The target is an ADF-H domain-containing protein from Chara braunii.

Target sequence: MAMLASAYTVEKECKLRFLELQRHKEYPYITYKIDRRAKTVIVDKCGRLGEGYDDLIAALPENEPRYAVFDYDYTTPDNCEKSKIIFIFWSPDKTGVRTKMVYALSRNQVREELDGVQIELQATEVSELDLEIIKAKAR

Starting nanobody, numbered sequentially along the chain: DVQLVESGGGVVQPGGSLRLSCVASGYISSFPFMGWYRQAPGKEREKVAHIYKNGNTRYADSAKGRFTISRDESKNTVYLQMNSLRPEDTAAYYCRAVRFGSSGSYWGQGTLVTVSS

The two are predicted to dock like this:
Amino acid sequence: MAMLASAYTVEKECKLRFLELQRHKEYPYITYKIDRRAKTVIVDKCGRLGEGYDDLIAALPENEPRYAVFDYDYTTPDNCEKSKIIFIFWSPDKTGVRTKMVYALSRNQVREELDGVQIELQATEVSELDLEIIKAKAR
Amino acid sequence: DVQLVESGGGVVQPGGSLRLSCVASGYISSFPFMGWYRQAPGKEREKVAHIYKNGNTRYADSAKGRFTISRDESKNTVYLQMNSLRPEDTAAYYCRAVRFGSSGSYWGQGTLVTVSS
């Protein structure tokens, strides 16, 4: 029985850059996009050291989806320093339905390649990405 | 091309107040969010407050209860009302506007706030 796969493949660079973020803190964030022609998920942007969450938001397109990871560093109320890797599925309302479906179908495969994601967010507009939402989920 | 022009900085005694203004060349409602940042000498730039397109506001812990960010779309301006100022609030204050899909964001030139007795 032939398996009809509609999910796109994840390019090896995606996991490579993620491991650099996860293990070495090389980037504060990474964005990923779909190359529709190649039917692959590819790296879109790696953040520079010194950039933060607001810079990740600035890197998101207004009318196209992205996957993203963010290395969230925080201090607990009892003064323990911690970090968590946040996975964001950005799916803005101004995106065409077909494009939204392509990203939605590939989401789980991308997440599986990015082993070690601890918190997931989906957003259709920027206020759904407020850092206070992340803080609440991080506890 | 968006230009942001800050004003309202100056020298004030501890306990005093200042109101910073940031006039934008584009409609302020078109940005996902705008905010105020500051940089004290020898320190890294830090966010003080920001306001989302939907009107919701957020503040750094150091600003809560003392500072208020607001906007006036009729004047195309974002404000930072700063009350109960302290010497540690001394910094250059910058307005920032974030636009989707840009090469980053737009920054103003800064306005200097000095709090000294």
């Amino acid at each position: 029985m032939a398996m009809l796969a509609s999910a796109y493949t994840v390019e090896k660079e995606c996991k490579l850059r993620f491991l650099e973020l996860q293990r070495h803190k090389e980037y504060p964030y990474i964005t990923y996009k779909i190359d529709r022609r190649a039917k692959t998920v590819i790296v879109d942007k790696c953040g520079r050291l010194g950039e933060g969450y607001d810079d990740l938001i600035a890197a998101l397109p207004e009318n196209e989806p992205r996957y993203a990871v963010f290395d969230y560093d925080y201090t607990t109320p009892d003064n323990c320093e911690k970090s968590k890797i946040i996975f964001i599925f950005w799916s803005p309302d101004k995106t065409g339905v077909r494009t939204k479906m392509v990203y939605a179908l590939s989401r789980n495969q991308v997440r599986e390649e990015l082993d070690g994601v601890q918190i997931e967010l989906q957003a259709t507009e920027v206020s759904e990405l407020d850092l206070e939402i992340i803080k609440a989920k991080a506890r | 091309d968006v230009q942001l022009v800050e004003s309202g900085g100056g020298v004030v005694q501890p306990g005093g107040s200042l109101r910073l203004s940031c006039v934008a060349s584009g409609y302020i409602s078109s940005f996902p969010f705008m905010g105020w940042y500051r940089q004290a000498p020898g320190k890294e730039r830090e966010k003080v407050a920001h306001i989302y397109k939907n009107g919701n506001t957020r503040y750094a812990d150091s600003a809560k209860g003392r500072f208020t960010i607001s906007r006036d779309e009729s004047k195309n301006t974002v404000y930072l009302q700063m009350n109960s100022l302290r010497p540690e609030d001394t910094a250059a204050y910058y307005c920032r506007a974030v636009r989707f899909g840009s090469s980053g964001s737009y920054w103003g030139q800064g306005t200097l706030v000095t709090v000294s007795s």

All structures and outcomes here are computed predictions, untested by experiment.

## Mutant 1

The first mutant changes the binder's proline 32 to methionine and phenylalanine 33 to asparagine in CDR1, and glycine 101 to methionine in CDR3. It would seem that these replacements leave affinity for the target lower. Neither this mutant nor the starting nanobody has a reliable modelled position on the target, so contacts offer no explanation. The starting sequence remains the working design.

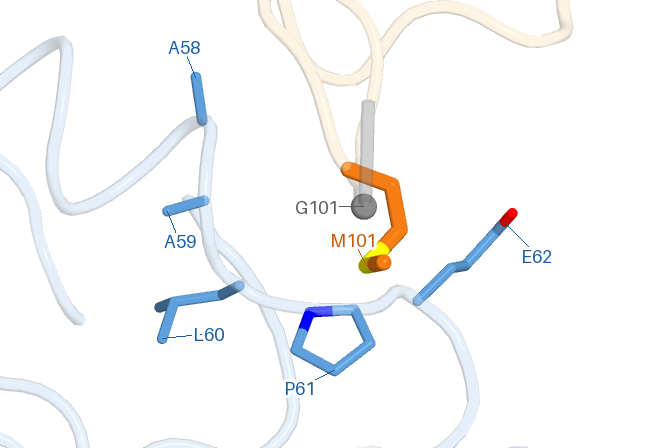
Glycine 101 to methionine near target Ala58 to Glu62, with the old side chain gray, the new one orange and target residues blue. Here and below, any dashes link polar atoms that lie close in one sampled model; the discussion ignores those that don't recur across predictions.

## Mutant 2

Changing tyrosine 52 to serine, in CDR2, is predicted to reduce affinity. Serine keeps a hydroxyl but gives up the aromatic ring. The binder still has no dependable placement, so the loss cannot be traced to a contact. Tyr52 stays.

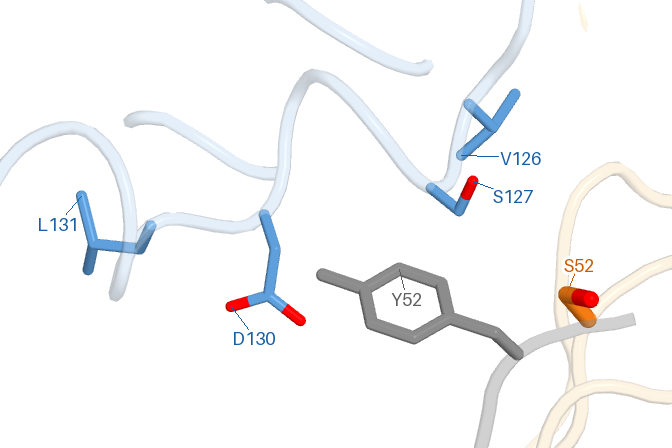
Tyrosine 52 to serine, with target Val126, Ser127, Asp130 and Leu131.

## Mutant 3

A variant combining tyrosine 52 to serine with two CDR3 replacements, arginine 99 to tyrosine and glycine 101 to aspartate, is expected to bind worse than the working design. The added replacements make CDR3 more negative and do not rescue Ser52. Again no trustworthy complex emerges, and the mutant is discarded.

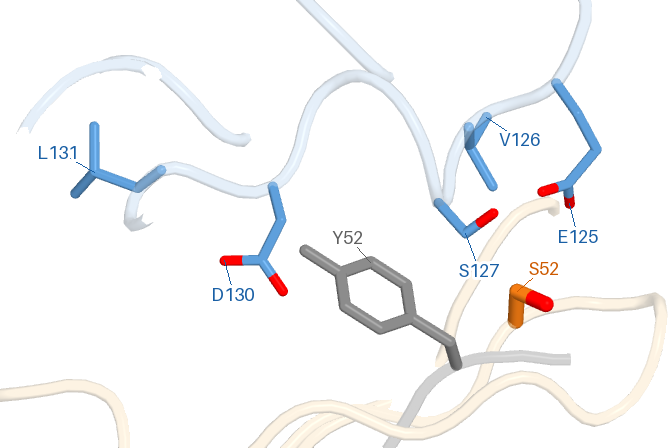
Tyrosine 52 to serine, with target Glu125, Val126, Ser127, Asp130 and Leu131.

## Mutant 4

It would seem that phenylalanine 33 to tyrosine, in CDR1, leaves affinity higher. The binder now settles into a defined position, with Tyr33 lying against the target's helical Asp54 and hydrogen bonding to it. Tyrosine adds only a hydroxyl, a good donor for a carboxylate, so this bond plausibly helps fix the binder's orientation. The mutant becomes the working design.

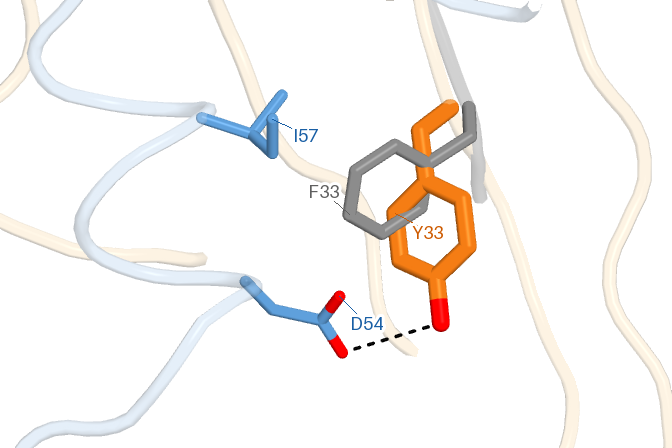
Phenylalanine 33 to tyrosine, with target Asp54 and Ile57.

## Mutant 5

Replacing serine 105 with threonine, in CDR3, enhances predicted affinity. The serine has no lasting contact with the target, whereas the threonine rests against target Asp54 and Asp55. Its extra methyl group probably improves the fit while the hydroxyl remains compatible with these acidic neighbors. The gain comes despite the loss of a salt bridge between binder Lys47 and target Asp54. Thr105 is carried forward.

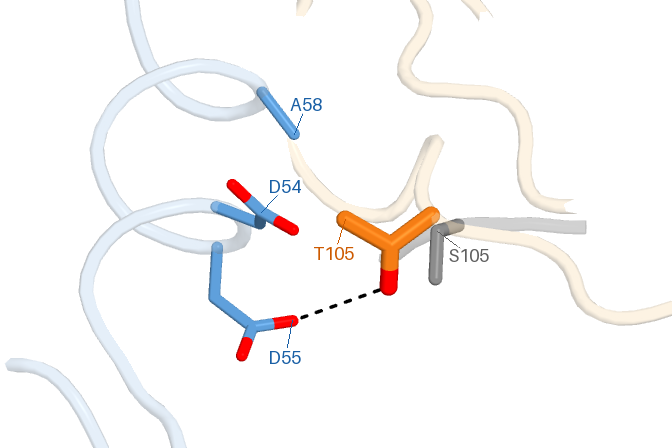
Serine 105 to threonine, with target Asp54, Asp55 and Ala58.

## Mutant 6

The variant with arginine 58 to asparagine in CDR2, plus glycine 101 to leucine and glycine 104 to leucine in CDR3, is predicted to bind far worse. It no longer docks reliably. In the working design, binder Arg58 touches target Asp130, Gly104 grazes target Ala58, and Gly101 forms backbone hydrogen bonds with the backbone of target Ala58 and Leu60. A bulky side chain at 101 could disturb this close pairing, though the replacements cannot be separated here. None is kept.

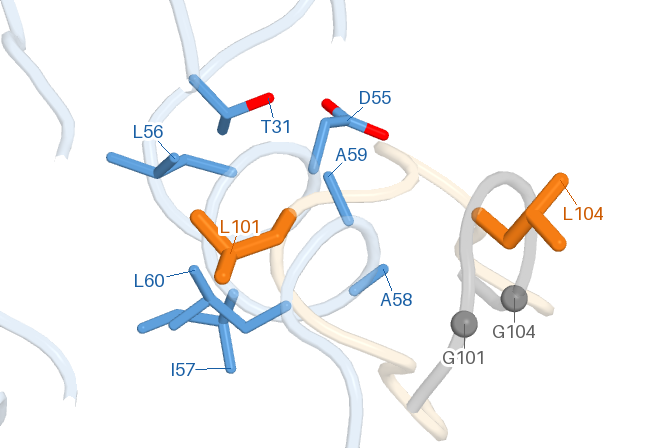
Glycine 101 to leucine and glycine 104 to leucine, laid onto the working design's pose, with target Thr31 and Asp55 to Leu60.

## Mutant 7

It would seem that proline 32 to alanine in CDR1, together with asparagine 56 to lysine in CDR2, leaves affinity much higher. Ala32 touches target Val126, as the proline did. Asn56 only brushed target Ser127, but the longer, positive Lys56 lies against it and forms a salt bridge with target Glu125.

The surrounding interface adjusts too. Binder Tyr33 reaches target Val126, Lys47 pairs with target Asp130, and Arg58 hydrogen bonds to the backbone of target Ser127. Binder Asn54 loses its hydrogen bond to that serine, and Thr105 leaves target Asp54. Better charge matching and a less constrained CDR1 may both contribute. Both replacements enter the working design.

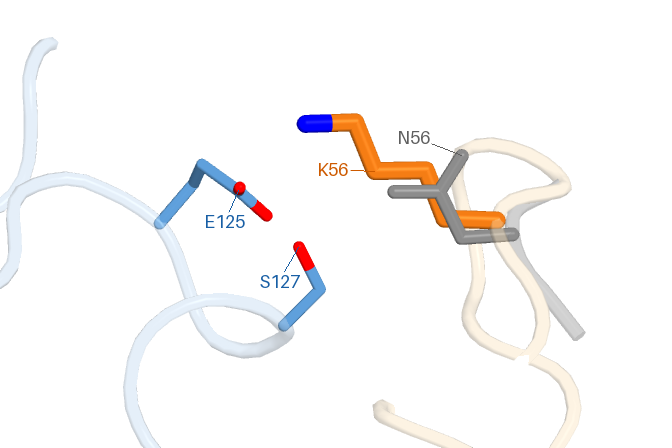
Asparagine 56 to lysine, with target Glu125 and Ser127.

## Mutant 8

Three CDR3 replacements, arginine 96 to glycine, phenylalanine 100 to leucine and glycine 104 to tyrosine, together enhance predicted affinity. Leu100 keeps the phenylalanine's contacts with target Leu60, Glu62, Trp90 and Val126, and trades Pro61 for Ile57. A branched aliphatic side chain suits this largely hydrophobic patch. Tyr104 only skims target Asp55 and Ala58, while Gly96 gives up the arginine's salt bridges to target Asp54 and Asp55.

Elsewhere, binder Tyr37 meets target Asp54, and Ser103 gains a backbone hydrogen bond with target Ala58. Lost are the salt bridge from binder Lys53 to target Glu62, the bond from Arg58 to target Ser127, and the packing of Thr105 on target Asp55. A better-seated CDR3 may outweigh these losses, although no single replacement can be credited. All three are retained.

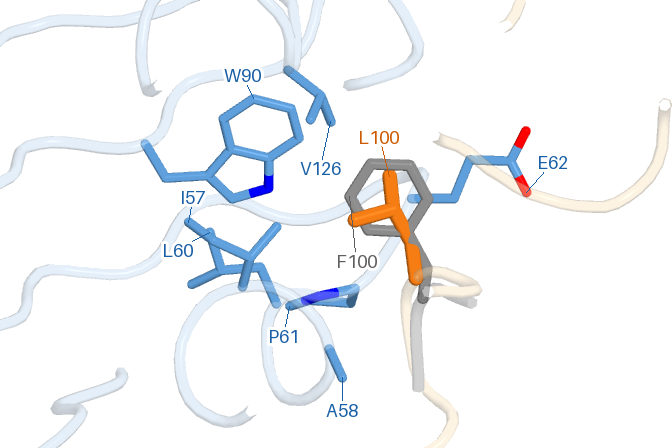
Phenylalanine 100 to leucine, with target Ile57, Ala58, Leu60, Pro61, Glu62, Trp90 and Val126.

## Mutant 9

The serine 103 to leucine variant, altered in CDR3, is expected to bind about as well as the working design. Either residue uses its backbone to hydrogen bond with target Lys45 and Ala58, which probably explains the tolerance. Leucine adds contact with target Ala59 without evident benefit. Ser103 stays.

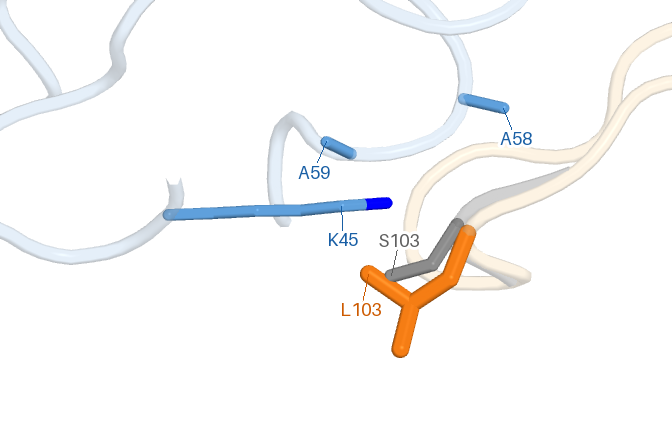
Serine 103 to leucine, with target Lys45, Ala58 and Ala59.

## Mutant 10

It would seem that tyrosine 33 to asparagine, serine 102 to isoleucine and tyrosine 104 to methionine leave affinity far lower. The binder loses its defined placement. Tyr33 had hydrogen bonded to target Asp54 while covering Ile57 and Val126, a span asparagine is too short to match. Ser102 had paired with the backbone of target Ala58, and Tyr104 made only light contact. Losing Tyr33 is a likely cause, though not an isolated one. The working design stands.

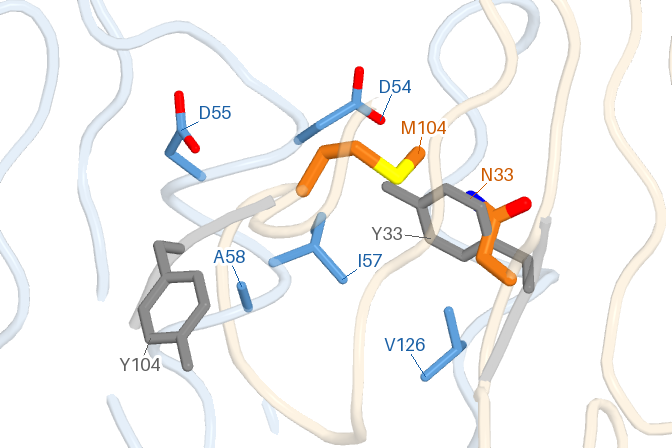
Tyrosine 33 to asparagine and tyrosine 104 to methionine, laid onto the working design's pose, with target Asp54, Asp55, Ile57, Ala58 and Val126.

## Mutant 11

Changing tyrosine 33 to leucine, tyrosine 52 to alanine and leucine 100 to arginine sharply reduces predicted affinity. No dependable complex remains. Leu33 has no hydroxyl to offer target Asp54. Ala52 lacks the ring that lay across target Val126, Ser127 and Asp130, and the hydroxyl that bonded to Asp130. Arg100 brings a charge to the patch around target Ile57 and Trp90. Any of these could be costly, and all are dropped.

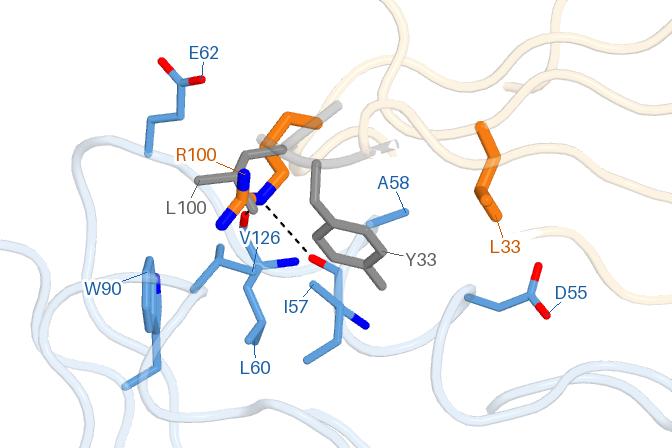
Leucine 100 to arginine and tyrosine 33 to leucine, with target Asp55, Ile57, Ala58, Leu60, Glu62, Trp90 and Val126.

## Mutant 12

The variant carrying tyrosine 52 to lysine, leucine 100 to asparagine and glycine 101 to phenylalanine is predicted to bind far worse. Its position on the target becomes uncertain. Lys52 might complement target Asp130 but offers no flat packing surface, and Asn100 is polar where leucine met hydrophobic residues. Phe101 adds bulk where the binder's backbone approaches target Ala58 and Leu60. Their separate effects are unknown, and the working design is unchanged.

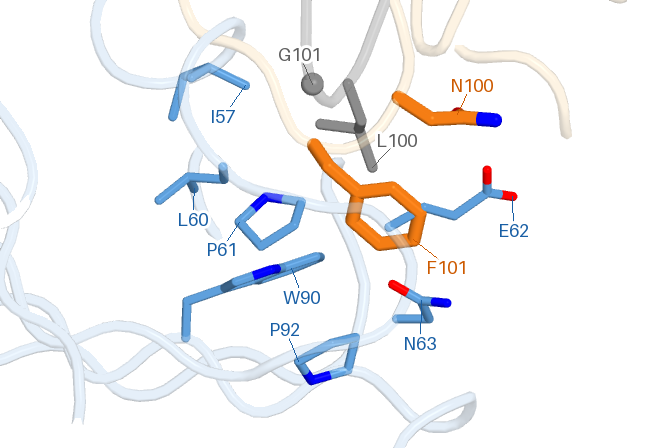
Leucine 100 to asparagine and glycine 101 to phenylalanine, laid onto the working design's pose, with target Ile57, Leu60 to Asn63, Trp90 and Pro92.

## Mutant 13

It would seem that lysine 56 to tyrosine with leucine 100 to tryptophan leaves affinity much lower. This mutant also fails to dock consistently. In the current working design Lys56 only brushes target Ser127, whereas Leu100 sits among target Ile57, Leu60, Trp90 and Val126. That site has accommodated phenylalanine, but tryptophan may be too large. Removing a positive charge near an acidic surface could also matter. Neither replacement is kept.

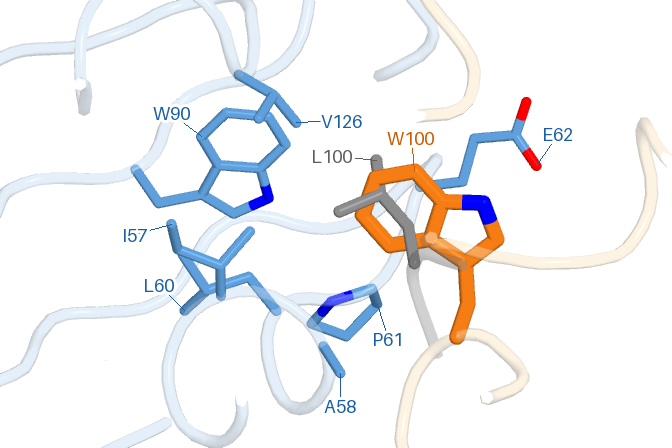
Leucine 100 to tryptophan, with target Ile57, Ala58, Leu60, Pro61, Glu62, Trp90 and Val126.

## Mutant 14

The pairing of arginine 58 to lysine and serine 102 to asparagine is neutral with respect to predicted affinity. Lys58 preserves both the positive charge and the contact with target Asp130, and Asn102 preserves the backbone bond to target Ala58. Binder Lys47 gains contact with target Leu131 as Leu100 loses contact with target Leu60. The interface appears essentially conserved, and the working design stays as it is.

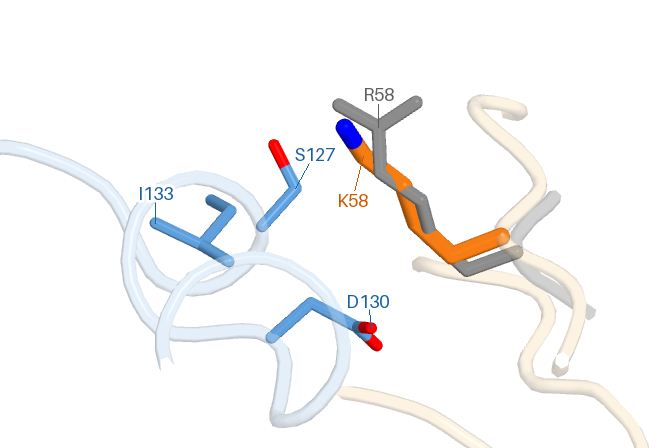
Arginine 58 to lysine, with target Ser127, Asp130 and Ile133.

## Mutant 15

The tyrosine 52 to isoleucine variant is expected to bind far worse. This replacement alone is enough to unsettle the modelled complex. Isoleucine is hydrophobic, but it cannot hydrogen bond to target Asp130, and its branched shape is a poor copy of a ring lying over target Val126 and Ser127. Serine fared worse at this position earlier, so neither a small hydroxyl group nor hydrophobic bulk seems sufficient. Tyr52 stays.

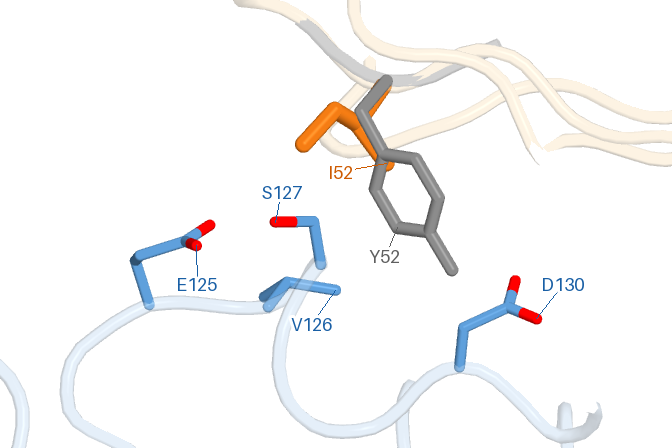
Tyrosine 52 to isoleucine, laid onto the working design's pose, with target Glu125, Val126, Ser127 and Asp130.

## Mutant 16

It would seem that asparagine 54 to tyrosine and arginine 58 to asparagine, both in CDR2, leave affinity about where it was. Binder Asn54 only grazed target Glu125 and Ser127, and the tyrosine finds no stable partner. Asn58 still touches target Asp130 and adds Glu132, so a positive charge appears unnecessary here. This tolerance suggests that the glycine replacements were the greater problem in mutant 6, although the background differs. Neither replacement is adopted.

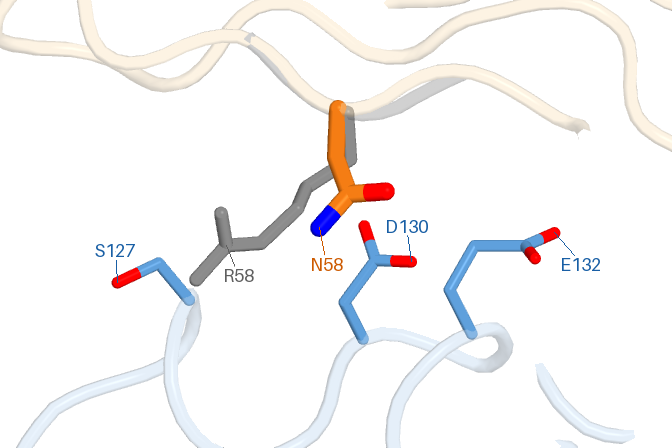
Arginine 58 to asparagine, with target Ser127, Asp130 and Glu132.

## Mutant 17

Changing leucine 100 to proline, serine 102 to threonine and tyrosine 104 to asparagine greatly reduces predicted affinity. The binder still docks, but Pro100 touches only target Glu62, abandoning Ile57, Leu60, Trp90 and Val126. Thr102 loses the backbone bond to target Ala58, and both it and Asn104 merely skim that residue.

Binder Lys53 regains its salt bridge with target Glu62 and Ser103 adds a hydrogen bond to target Lys45, while Lys47 goes from a salt bridge with target Glu132 to simple contact. The polar gains apparently cannot make up for the lost hydrophobic packing and backbone pairing. The mutant is set aside.

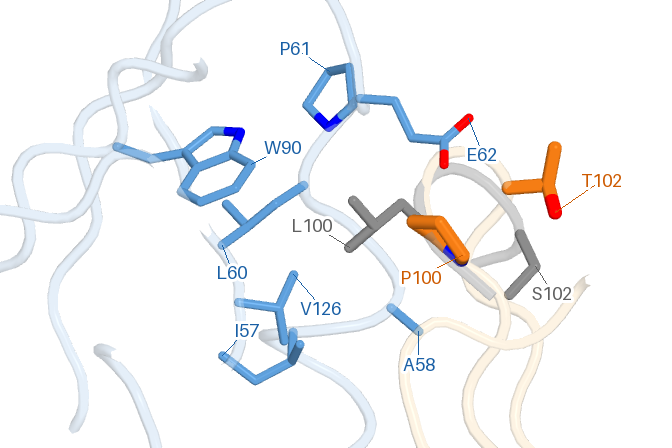
Leucine 100 to proline and serine 102 to threonine, with target Ile57, Ala58, Leu60, Pro61, Glu62, Trp90 and Val126.

## What the target asks of a binder

The best design overall is mutant 8, predicted to bind far better than the starting nanobody and with a confidently modelled interface. It carries Ala32, Tyr33, Lys56, Gly96, Leu100, Tyr104 and Thr105.

Final sequence: DVQLVESGGGVVQPGGSLRLSCVASGYISSFAYMGWYRQAPGKEREKVAHIYKNGKTRYADSAKGRFTISRDESKNTVYLQMNSLRPEDTAAYYCGAVRLGSSYTYWGQGTLVTVSS

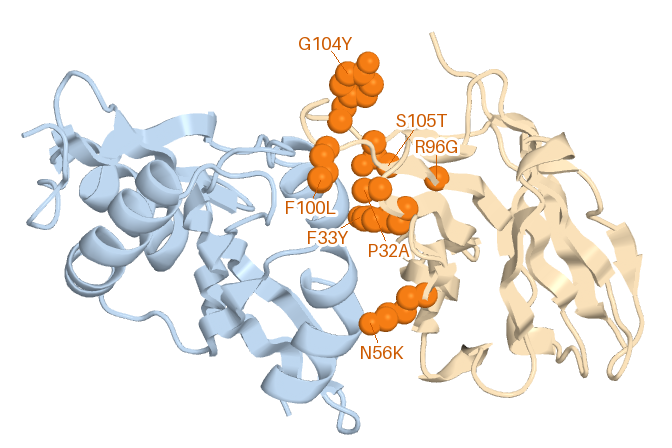
The final complex, with the target pale blue, the binder pale orange and side chains that differ from the start as orange spheres.

The predictions favor tyrosines at binder positions 33 and 52, each packing its ring on the target and hydrogen bonding to an aspartate, Asp54 and Asp130 respectively. Single replacements support both choices. Binder Tyr37 and His50 add hydrogen bonds to the same aspartates, Lys47 pairs with target Asp130 and Glu132, and threonine is preferred to serine at 105, beside target Asp55.

In CDR3, they favor a medium-sized hydrophobic residue such as leucine at 100, facing target Ile57, Leu60, Trp90 and Val126. Binder residues 101 to 103 should stay free to pair their backbone with the target around Ala58, with glycine the safest choice at 101. Binder positions 54, 58 and 103 appear more forgiving.

The predictions argue against losing either key tyrosine, placing a polar, charged, very large or proline residue at 100, or adding bulk at 101, although the evidence at 100 and 101 comes only from combined replacements.